This site on a DUF559 domain-containing protein posed a problem of mixed chemistry. Its largely helical surface set methionine, leucine and isoleucine side chains among arginines, acids and a histidine, so a nanobody had to cover greasy patches without burying polar groups unpaired. All structures and binding effects were computed, and none was measured.

Target sequence: MNESNESIYDKMTNAEREVAELLKEMGIKWRYEHPVFVWDENKRPRVWAPDFLLVHFGIYIEVCGSKNFNYEYRRKIFDYNGYRVIFLHLYKEPNKWKNHFMDYLRLFINCRCRKLDEVLLKKK

Starting nanobody: QVQLQESGGGLVQAGGSLRLSCAVSGIGLILLNMYWYRQAPGKQRELVAIIGVLGTTLYADSAKGRFTISRDNTKNTVYLQMDNLKPEDTAVYYCNARAGSLNYWGQGTQVTVSS

Folding the sequences together gives this model.
Amino acid sequence: MNESNESIYDKMTNAEREVAELLKEMGIKWRYEHPVFVWDENKRPRVWAPDFLLVHFGIYIEVCGSKNFNYEYRRKIFDYNGYRVIFLHLYKEPNKWKNHFMDYLRLFINCRCRKLDEVLLKKK
Amino acid sequence: QVQLQESGGGLVQAGGSLRLSCAVSGIGLILLNMYWYRQAPGKQRELVAIIGVLGTTLYADSAKGRFTISRDNTKNTVYLQMDNLKPEDTAVYYCNARAGSLNYWGQGTQVTVSS
């Protein structure tokens, strides 16, 4: 429903809206603030909500808006739990974040398909 | 909505050439690994050529040296140049796009090579 989509955008920061617009232009299906289960470094359960889930890639996006937030801690916890999360720094690198995102996606897509491609071509 | 539309098929004499096109809409080609398959009547669909999201190409043995896959990201289109065609190349040719869990197929275009 159009009403529901506009409500989601109202909850977003300006940086998050820029990311959402790029995803729309690229035709990528996403979910906003999709909750995930994580074990922290003390093995305590937590529920975190990365800003975006890219539905068809299983990749999450964190839009980094604050200089004072400990993104390295969040990155370590996501890595420990096996989540694929890209951190986009729109405020620090306004002219580079899109290229960083595109490079990450294309490398991810290339790596995930290479073994299947080789099997398909060698199957006789 | 993602759509793949093949074109460029037809009737050609053995030794001739055709160029197939696969126009992609609804998603950027730069995010896709692209494949050409073919299926002759009564046979299994077989992979012919691959062009990866980073531009690497791979070919089935039956296509090597005769077929060239390429992409034009500005036109959101993938091509299969087929040279020195043989009657055994007669088939419906399909383009296929894959990325993550995405898997899209075109409707196919008929290629007929007469002796």
């Amino acid at each position: 429903m159009n009403e529901s989509n506009e409500s989601i955008y109202d909850k977003m920061t300006n940086a998050e809206r820029e990311v959402a617009e790029l995803l729309k232009e690229m035709g990528i299906k996403w979910r906003y603030e999709h909750p995930v289960f994580v074990w922290d470094e003390n093995k305590r359960p937590r529920v975190w909500a990365p800003d975006f889930l890219l539905v068809h890639f299983g990749i999450y996006i964190e839009v980094c808006g604050s200089k004072n937030f400990n993104y390295e801690y969040r990155r370590k916890i996501f890595d420990y739990n096996g989540y694929r999360v890209i951190f986009l720094h729109l405020y620090k690198e306004p002219n580079k974040w899109k290229n960083h995102f595109m490079d990450y996606l294309r490398l991810f897509i290339n790596c995930r398909c290479r073994k299947l491609d080789e099997v398909l071509l060698k199957k006789k | 909505q993602v759509q793949l539309q093949e074109s460029g098929g037809g009737l050609v004499q053995a030794g001739g050439s055709l160029r197939l096109s696969c126009a992609v809409s609804g998603i950027g080609l730069i995010l896709l690994n692209m494949y050409w398959y073919r299926q002759a009547p009564g046979k299994q669909r077989e992979l012919v050529a691959i062009i990866g999201v980073l531009g690497t190409t791979l070919y089935a043995d039956s296509a090597k040296g005769r077929f060239t896959i390429s992409r034009d990201n500005t036109k959101n289109t993938v091509y299969l140049q087929m040279d020195n065609l043989k009657p055994e190349d007669t088939a419906v040719y399909y383009c296929n796009a894959r990325a993550g869990s995405l898997n899209y197929w075109g409707q196919g275009t008929q290629v007929t090579v007469s002796s």

Residues are numbered sequentially along each chain, not by an antibody scheme, and every mutation is in the binder.

## Variant 1: I50K and A99L

I50 in CDR2 lay against the target's D117 and L121, and A99 in CDR3 against its F57 and I109. When I50K and A99L were introduced into the starting design, predicted binding held steady. K50 formed a salt bridge with D117 but left L121, while L99 kept only F57. The new charge pair may have been offset by lost packing, and neither mutation was kept.

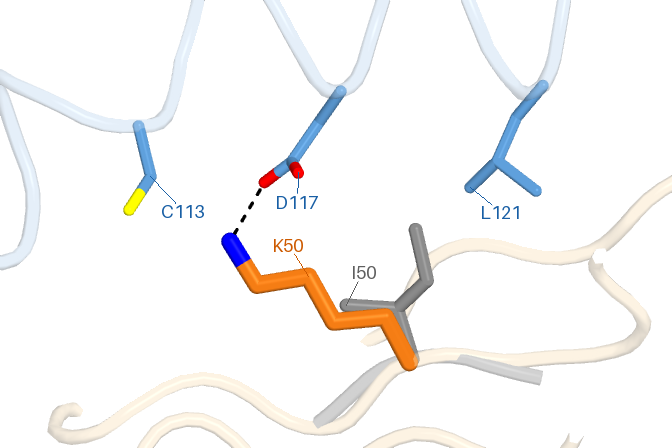
I50K near the target's C113, D117 and L121, with the old side chain gray, the new one orange and target residues blue. Only one of the repeated predictions is pictured each time, with dashes for its possible hydrogen bonds; the text goes by what most predictions agree on, which may be fewer bonds.

## Variant 2: S101G

S101 in CDR3 hydrogen-bonded to the target's H56 through both backbone and side chain. With S101G, predicted binding weakened. The complex could not be modelled reliably, but glycine removes the hydroxyl and may have loosened the loop.

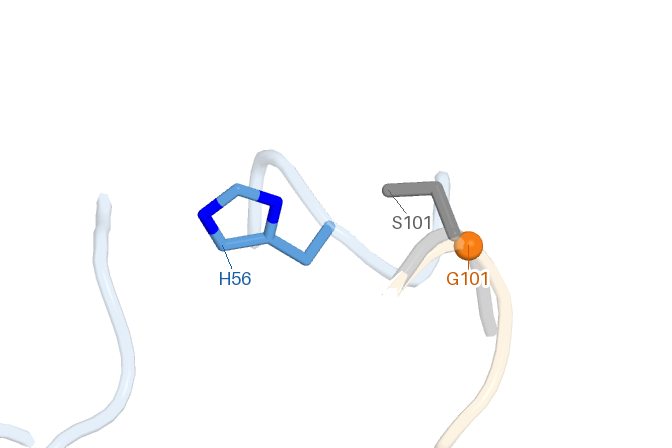
S101G beside the target's H56.

## Variant 3: I27M and L54Q

I27 in CDR1 grazed the target's M26 and G27, while L54 in CDR2 rested on its R106 and N110. Where I27M and L54Q were made, predicted affinity slipped. No dependable geometry emerged. Glutamine may have covered the hydrocarbon stem of R106 less well, though the mutations were not tested separately.

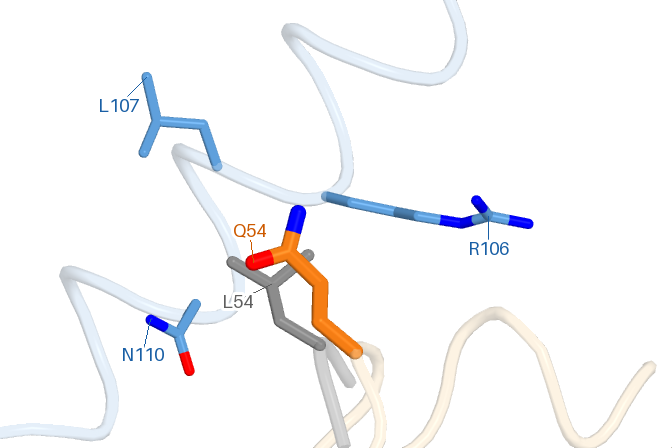
L54Q near the target's R106, L107 and N110.

## Variant 4: L58K and Y59W

In CDR2, L58 leaned on the target's L121, which Y59 only brushed. What L58K and Y59W produced was tighter predicted binding. Both positions kept their relationship to L121, and the binder's R98 now reached the target's L116. These small shifts did not clearly explain the gain. The pair was carried forward as the running best.

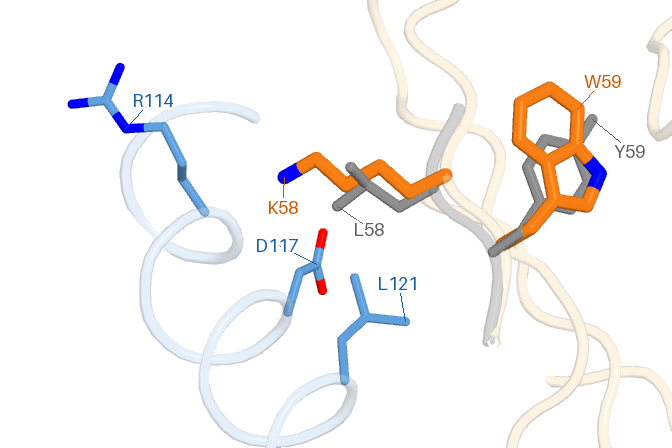
L58K and Y59W with the target's R114, D117 and L121.

## Variant 5: S101D

S101 still held the target's H56 by backbone and side chain. Introduced into the running best, S101D produced a predicted loss in binding. Aspartate kept the bond between backbones and one to the histidine ring, but lacked serine's additional bond to the H56 backbone. That may have mattered in this background.

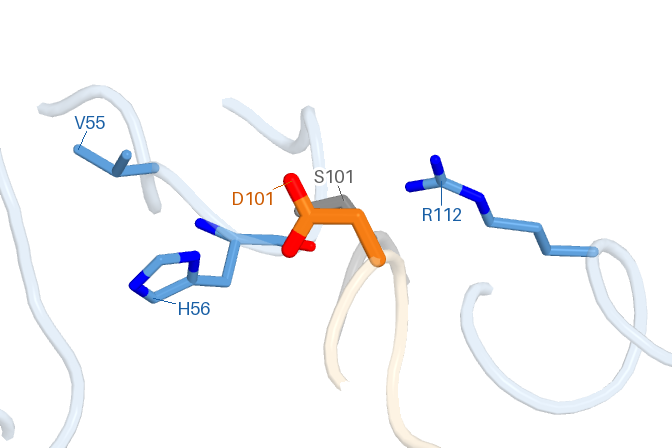
S101D near the target's V55, H56 and R112.

## Variant 6: G26A and Y35R

In CDR1, G26 skimmed the target's G27, and Y35 both touched and hydrogen-bonded to its D117. Due to G26A and Y35R, the predicted interaction was severely undermined, and its arrangement was uncertain. Arginine could in principle pair with D117, but may have been a poor substitute for a rigid ring. G26A could also have contributed.

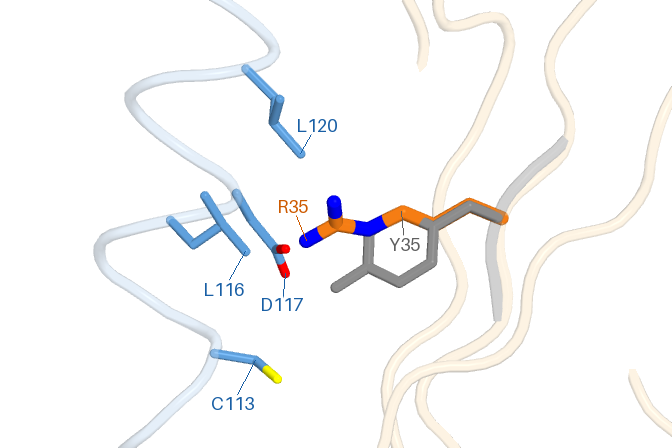
Y35R laid onto the earlier design's pose, near the target's C113, L116, D117 and L120.

## Variant 7: G28S and K58L

G28 in CDR1 lay at the edge of the target's M26, and K58 rested on its L121. When G28S and K58L were introduced, predicted binding was about the same. S28 gained a backbone hydrogen bond to M26, L58 kept L121, and the binder's D61 paired with the target's K124, while R98 left L116. Either side chain at 58 appeared able to cover L121. The running best was unchanged.

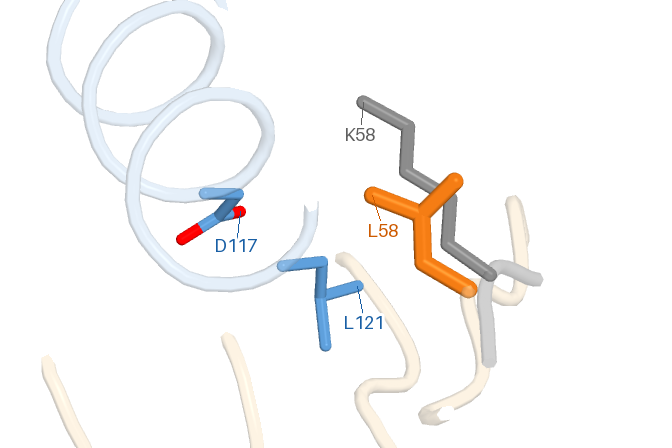
K58L near the target's D117 and L121.

## Variant 8: I30L and A99P

I30 in CDR1 touched the target's M102 and R106, with a backbone hydrogen bond to the latter, and A99 sat against its F57 and I109. With I30L and A99P, predicted binding weakened sharply, leaving no trustworthy model. Proline restricts the backbone and could have distorted CDR3, although this pair could not establish the cause.

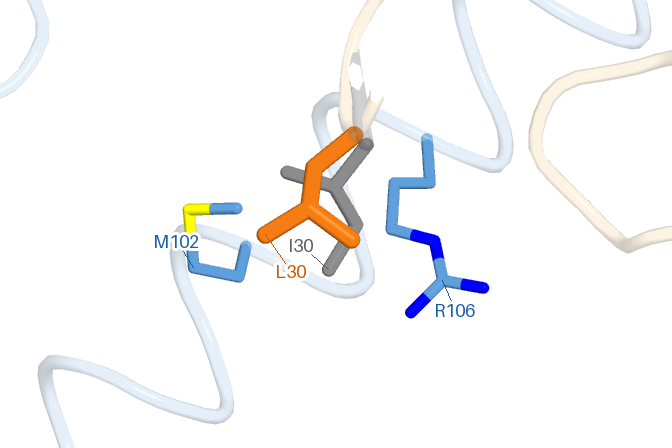
I30L beside the target's M102 and R106.

## Variant 9: N33Q

N33 in CDR1 touched the target's C113. Where N33Q was made, predicted affinity climbed. Glutamine kept C113 and added a hydrogen bond to the target's D117, probably because its extra methylene brought the amide within reach. Q33 joined the running best.

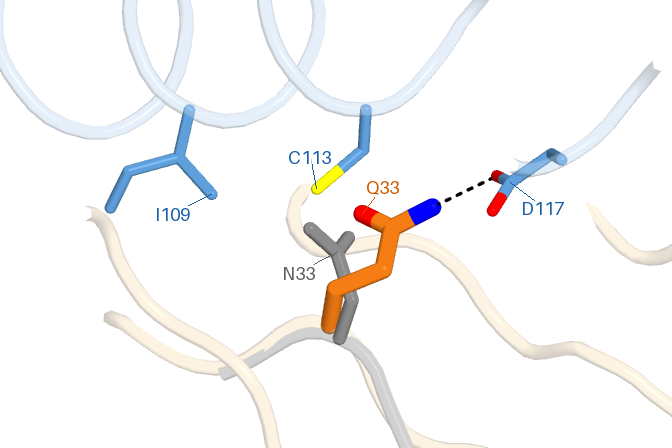
N33Q among the target's I109, C113 and D117.

## Variant 10: I30L and S101D

I30 now touched the target's M102, and S101 still engaged its H56. What I30L and S101D produced together was stronger predicted binding. L30 kept M102 and made a backbone hydrogen bond to R106, D101 bonded to H56, and the binder's L31 gained the target's F57. Both mutations had appeared in weaker variants, so their effects seemed to depend on context, and neither could take sole credit. Both were retained.

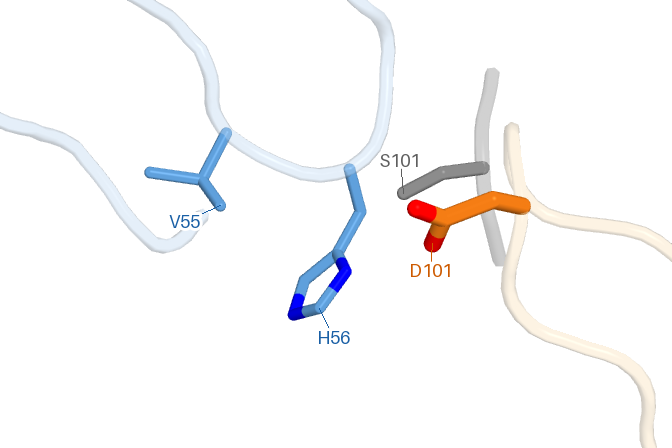
S101D beside the target's V55 and H56.

## Variant 11: Q33N

Q33 spanned the target's C113 and D117. Introduced into the running best, Q33N produced a large predicted loss in binding. Asparagine kept C113 but missed D117, and the binder's L31 lost F57. This reversal supported the inference that the amide needed glutamine's reach.

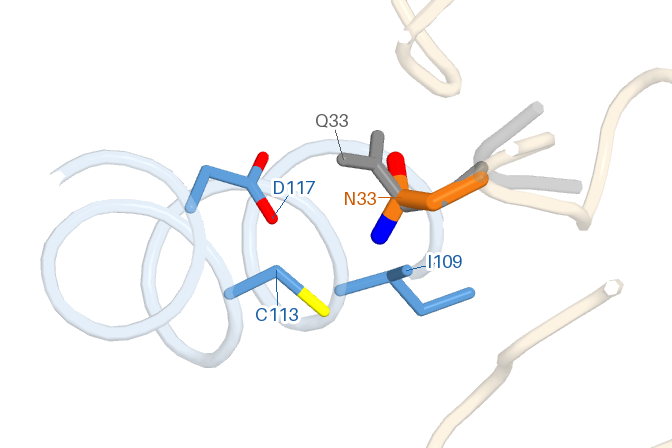
Q33N among the target's I109, C113 and D117.

## Variant 12: Q33N and G52R

Q33 bonded to the target's D117, whereas G52 in CDR2 had no consistent partner. With Q33N and G52R together, the predicted interaction was essentially undisturbed. N33 bonded to the backbone of the target's I109. R52 lay along N110 and R114 and formed a salt bridge with D117, despite the like charge of R114. Since Q33N alone was costly, R52 apparently compensated, plausibly by giving D117 another partner. The pair was not adopted.

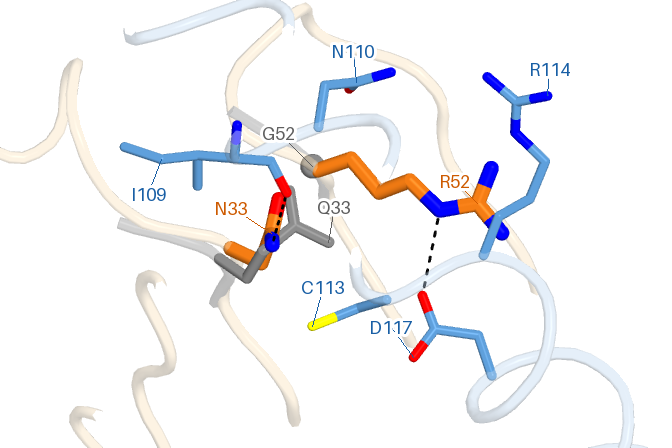
Q33N and G52R with the target's I109, N110, C113, R114 and D117.

## Variant 13: Q33N and G100L

Q33 engaged the target's C113 and D117, and G100 in CDR3 grazed its H56 and F57. When Q33N and G100L were introduced, predicted binding declined steeply. L100 reached the target's F57, F108 and R112, but N33 drew back, and the backbone hydrogen bonds of L30 and D101 disappeared. Added bulk did not rescue Q33N and may have displaced the loops.

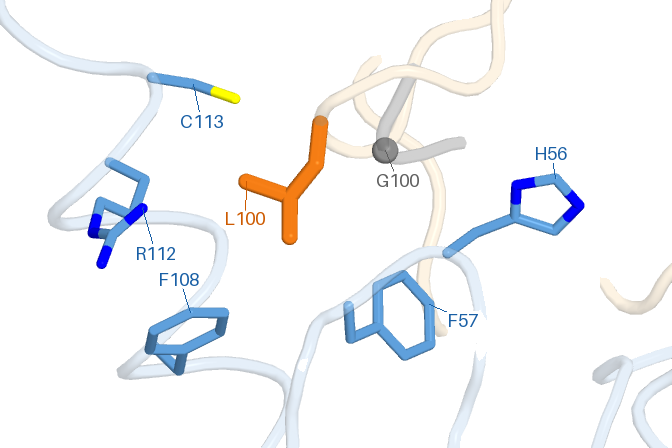
G100L near the target's H56, F57, F108, R112 and C113.

## Variant 14: L30F and L54V

L30 contacted the target's M102 and R106, and L54 its R106 and N110. With L30F and L54V, predicted binding became much weaker, and the binder could not be placed with confidence. Phenylalanine may have been too large, or valine too short, for the surface around R106.

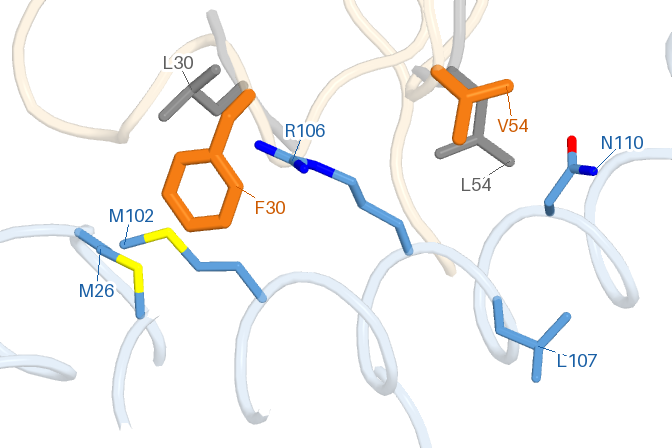
L30F and L54V with the target's M26, M102, R106, L107 and N110.

## Variant 15: D101Q

D101 bonded to the target's H56 by backbone and side chain. Where D101Q was made, predicted affinity fell. Glutamine kept the backbone bond but lost the side-chain one, while the binder's L30 left M102 and L31 left F57. The longer side chain probably could not align with the histidine as serine and aspartate had.

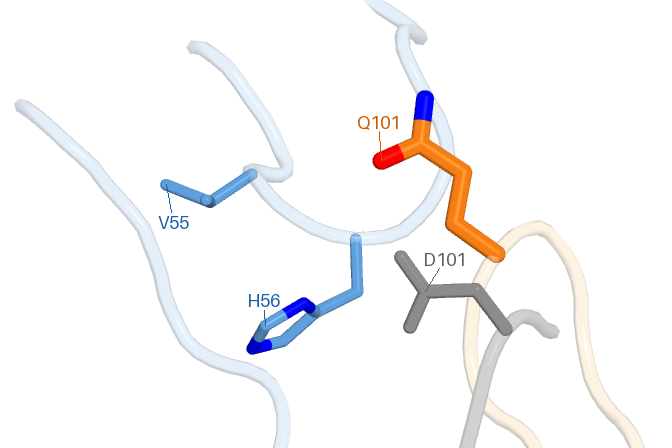
D101Q beside the target's V55 and H56.

## Variant 16: G100D

G100 made only glancing contact with the target's H56 and F57. What G100D produced was far weaker predicted binding, without a reliable structure. Even with the target's R112 nearby, the loop may have lacked room for a side chain, or needed glycine's flexibility.

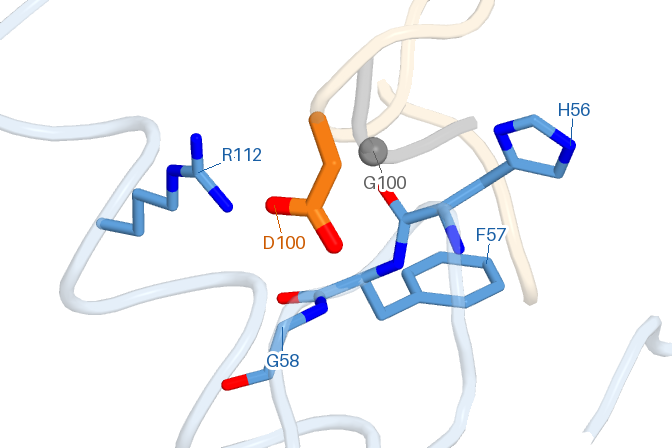
G100D laid onto the earlier design's pose, near the target's H56, F57, G58 and R112.

## Variant 17: Y35F and I50F

Y35 hydrogen-bonded to the target's D117, and I50 lay against D117 and L121. Introduced into the running best, Y35F and I50F produced a large predicted loss in binding. The geometry was unresolved, but removing the hydroxyl while adding a second ring could have left D117 crowded and short of polar partners.

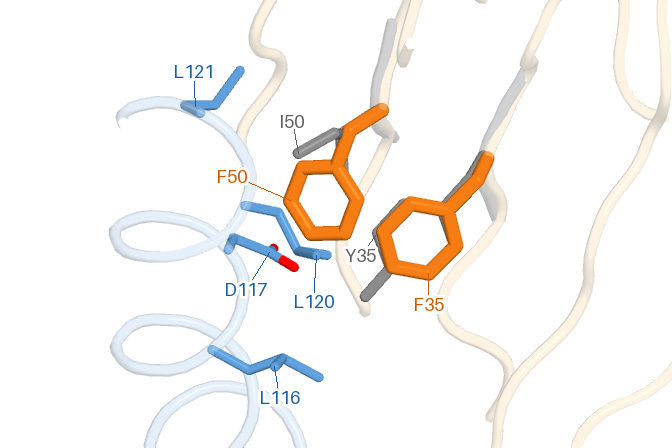
Y35F and I50F laid onto the earlier design's pose, near the target's L116, D117, L120 and L121.

## Variant 18: Y35Q and D101S

Y35 was bonded to the target's D117, and D101 to its H56. Due to Y35Q and D101S, the predicted interaction was badly undermined, and no settled arrangement was found. Serine had served at 101 before, which cast suspicion on the loss of tyrosine, though Y35Q was not isolated.

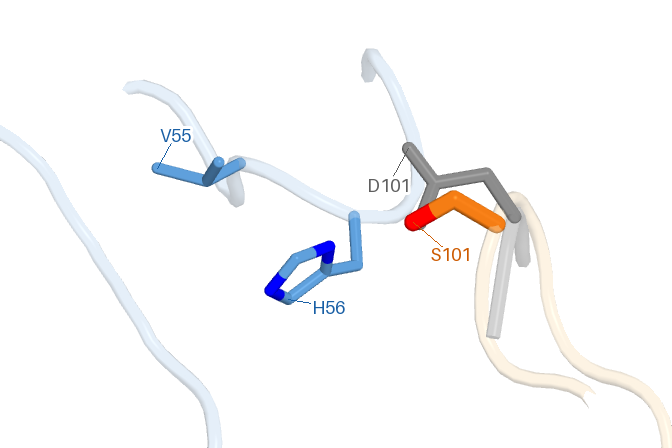
D101S beside the target's V55 and H56.

## The best design and what the target wanted

The best design was variant 10, carrying I30L, N33Q, L58K, Y59W and S101D. It was predicted to bind far better than the start, with moderate confidence in its modelled interface.

Final nanobody: QVQLQESGGGLVQAGGSLRLSCAVSGIGLLLLQMYWYRQAPGKQRELVAIIGVLGTTKWADSAKGRFTISRDNTKNTVYLQMDNLKPEDTAVYYCNARAGDLNYWGQGTQVTVSS

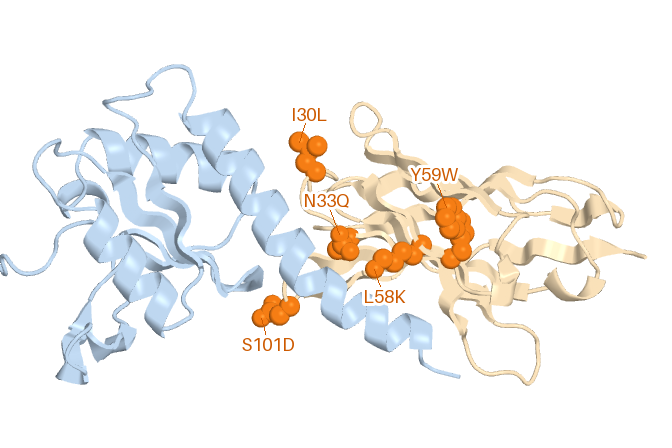
The final complex, with the target pale blue, the binder pale orange and side chains that differ from the start as orange spheres.

The predictions favored well-placed hydrogen-bond donors around the target's D117. Glutamine at binder position 33 had the clearest support, and arginine at 52 could apparently stand in for it. All three variants that replaced Y35 fared far worse, although each carried a second mutation.

Aliphatic side chains carried much of the remaining modelled interface. The binder's L30 and L31 covered the patch around the target's M26, F57, M102 and I109, while V53 and L54 lay along R106 and N110. The binder's L47, I50 and the stem of K58 covered the region of L120 and L121.

At the target's H56, the predictions favored a short polar residue at binder position 101, serine or aspartate depending on background, with glycine before it. They argued against shortening Q33 without compensation, placing aspartate at 100, or using glycine or glutamine at 101. On the weaker evidence of paired mutations, they also discouraged proline at 99, phenylalanine at 30 or 50, and replacing Y35 or L54.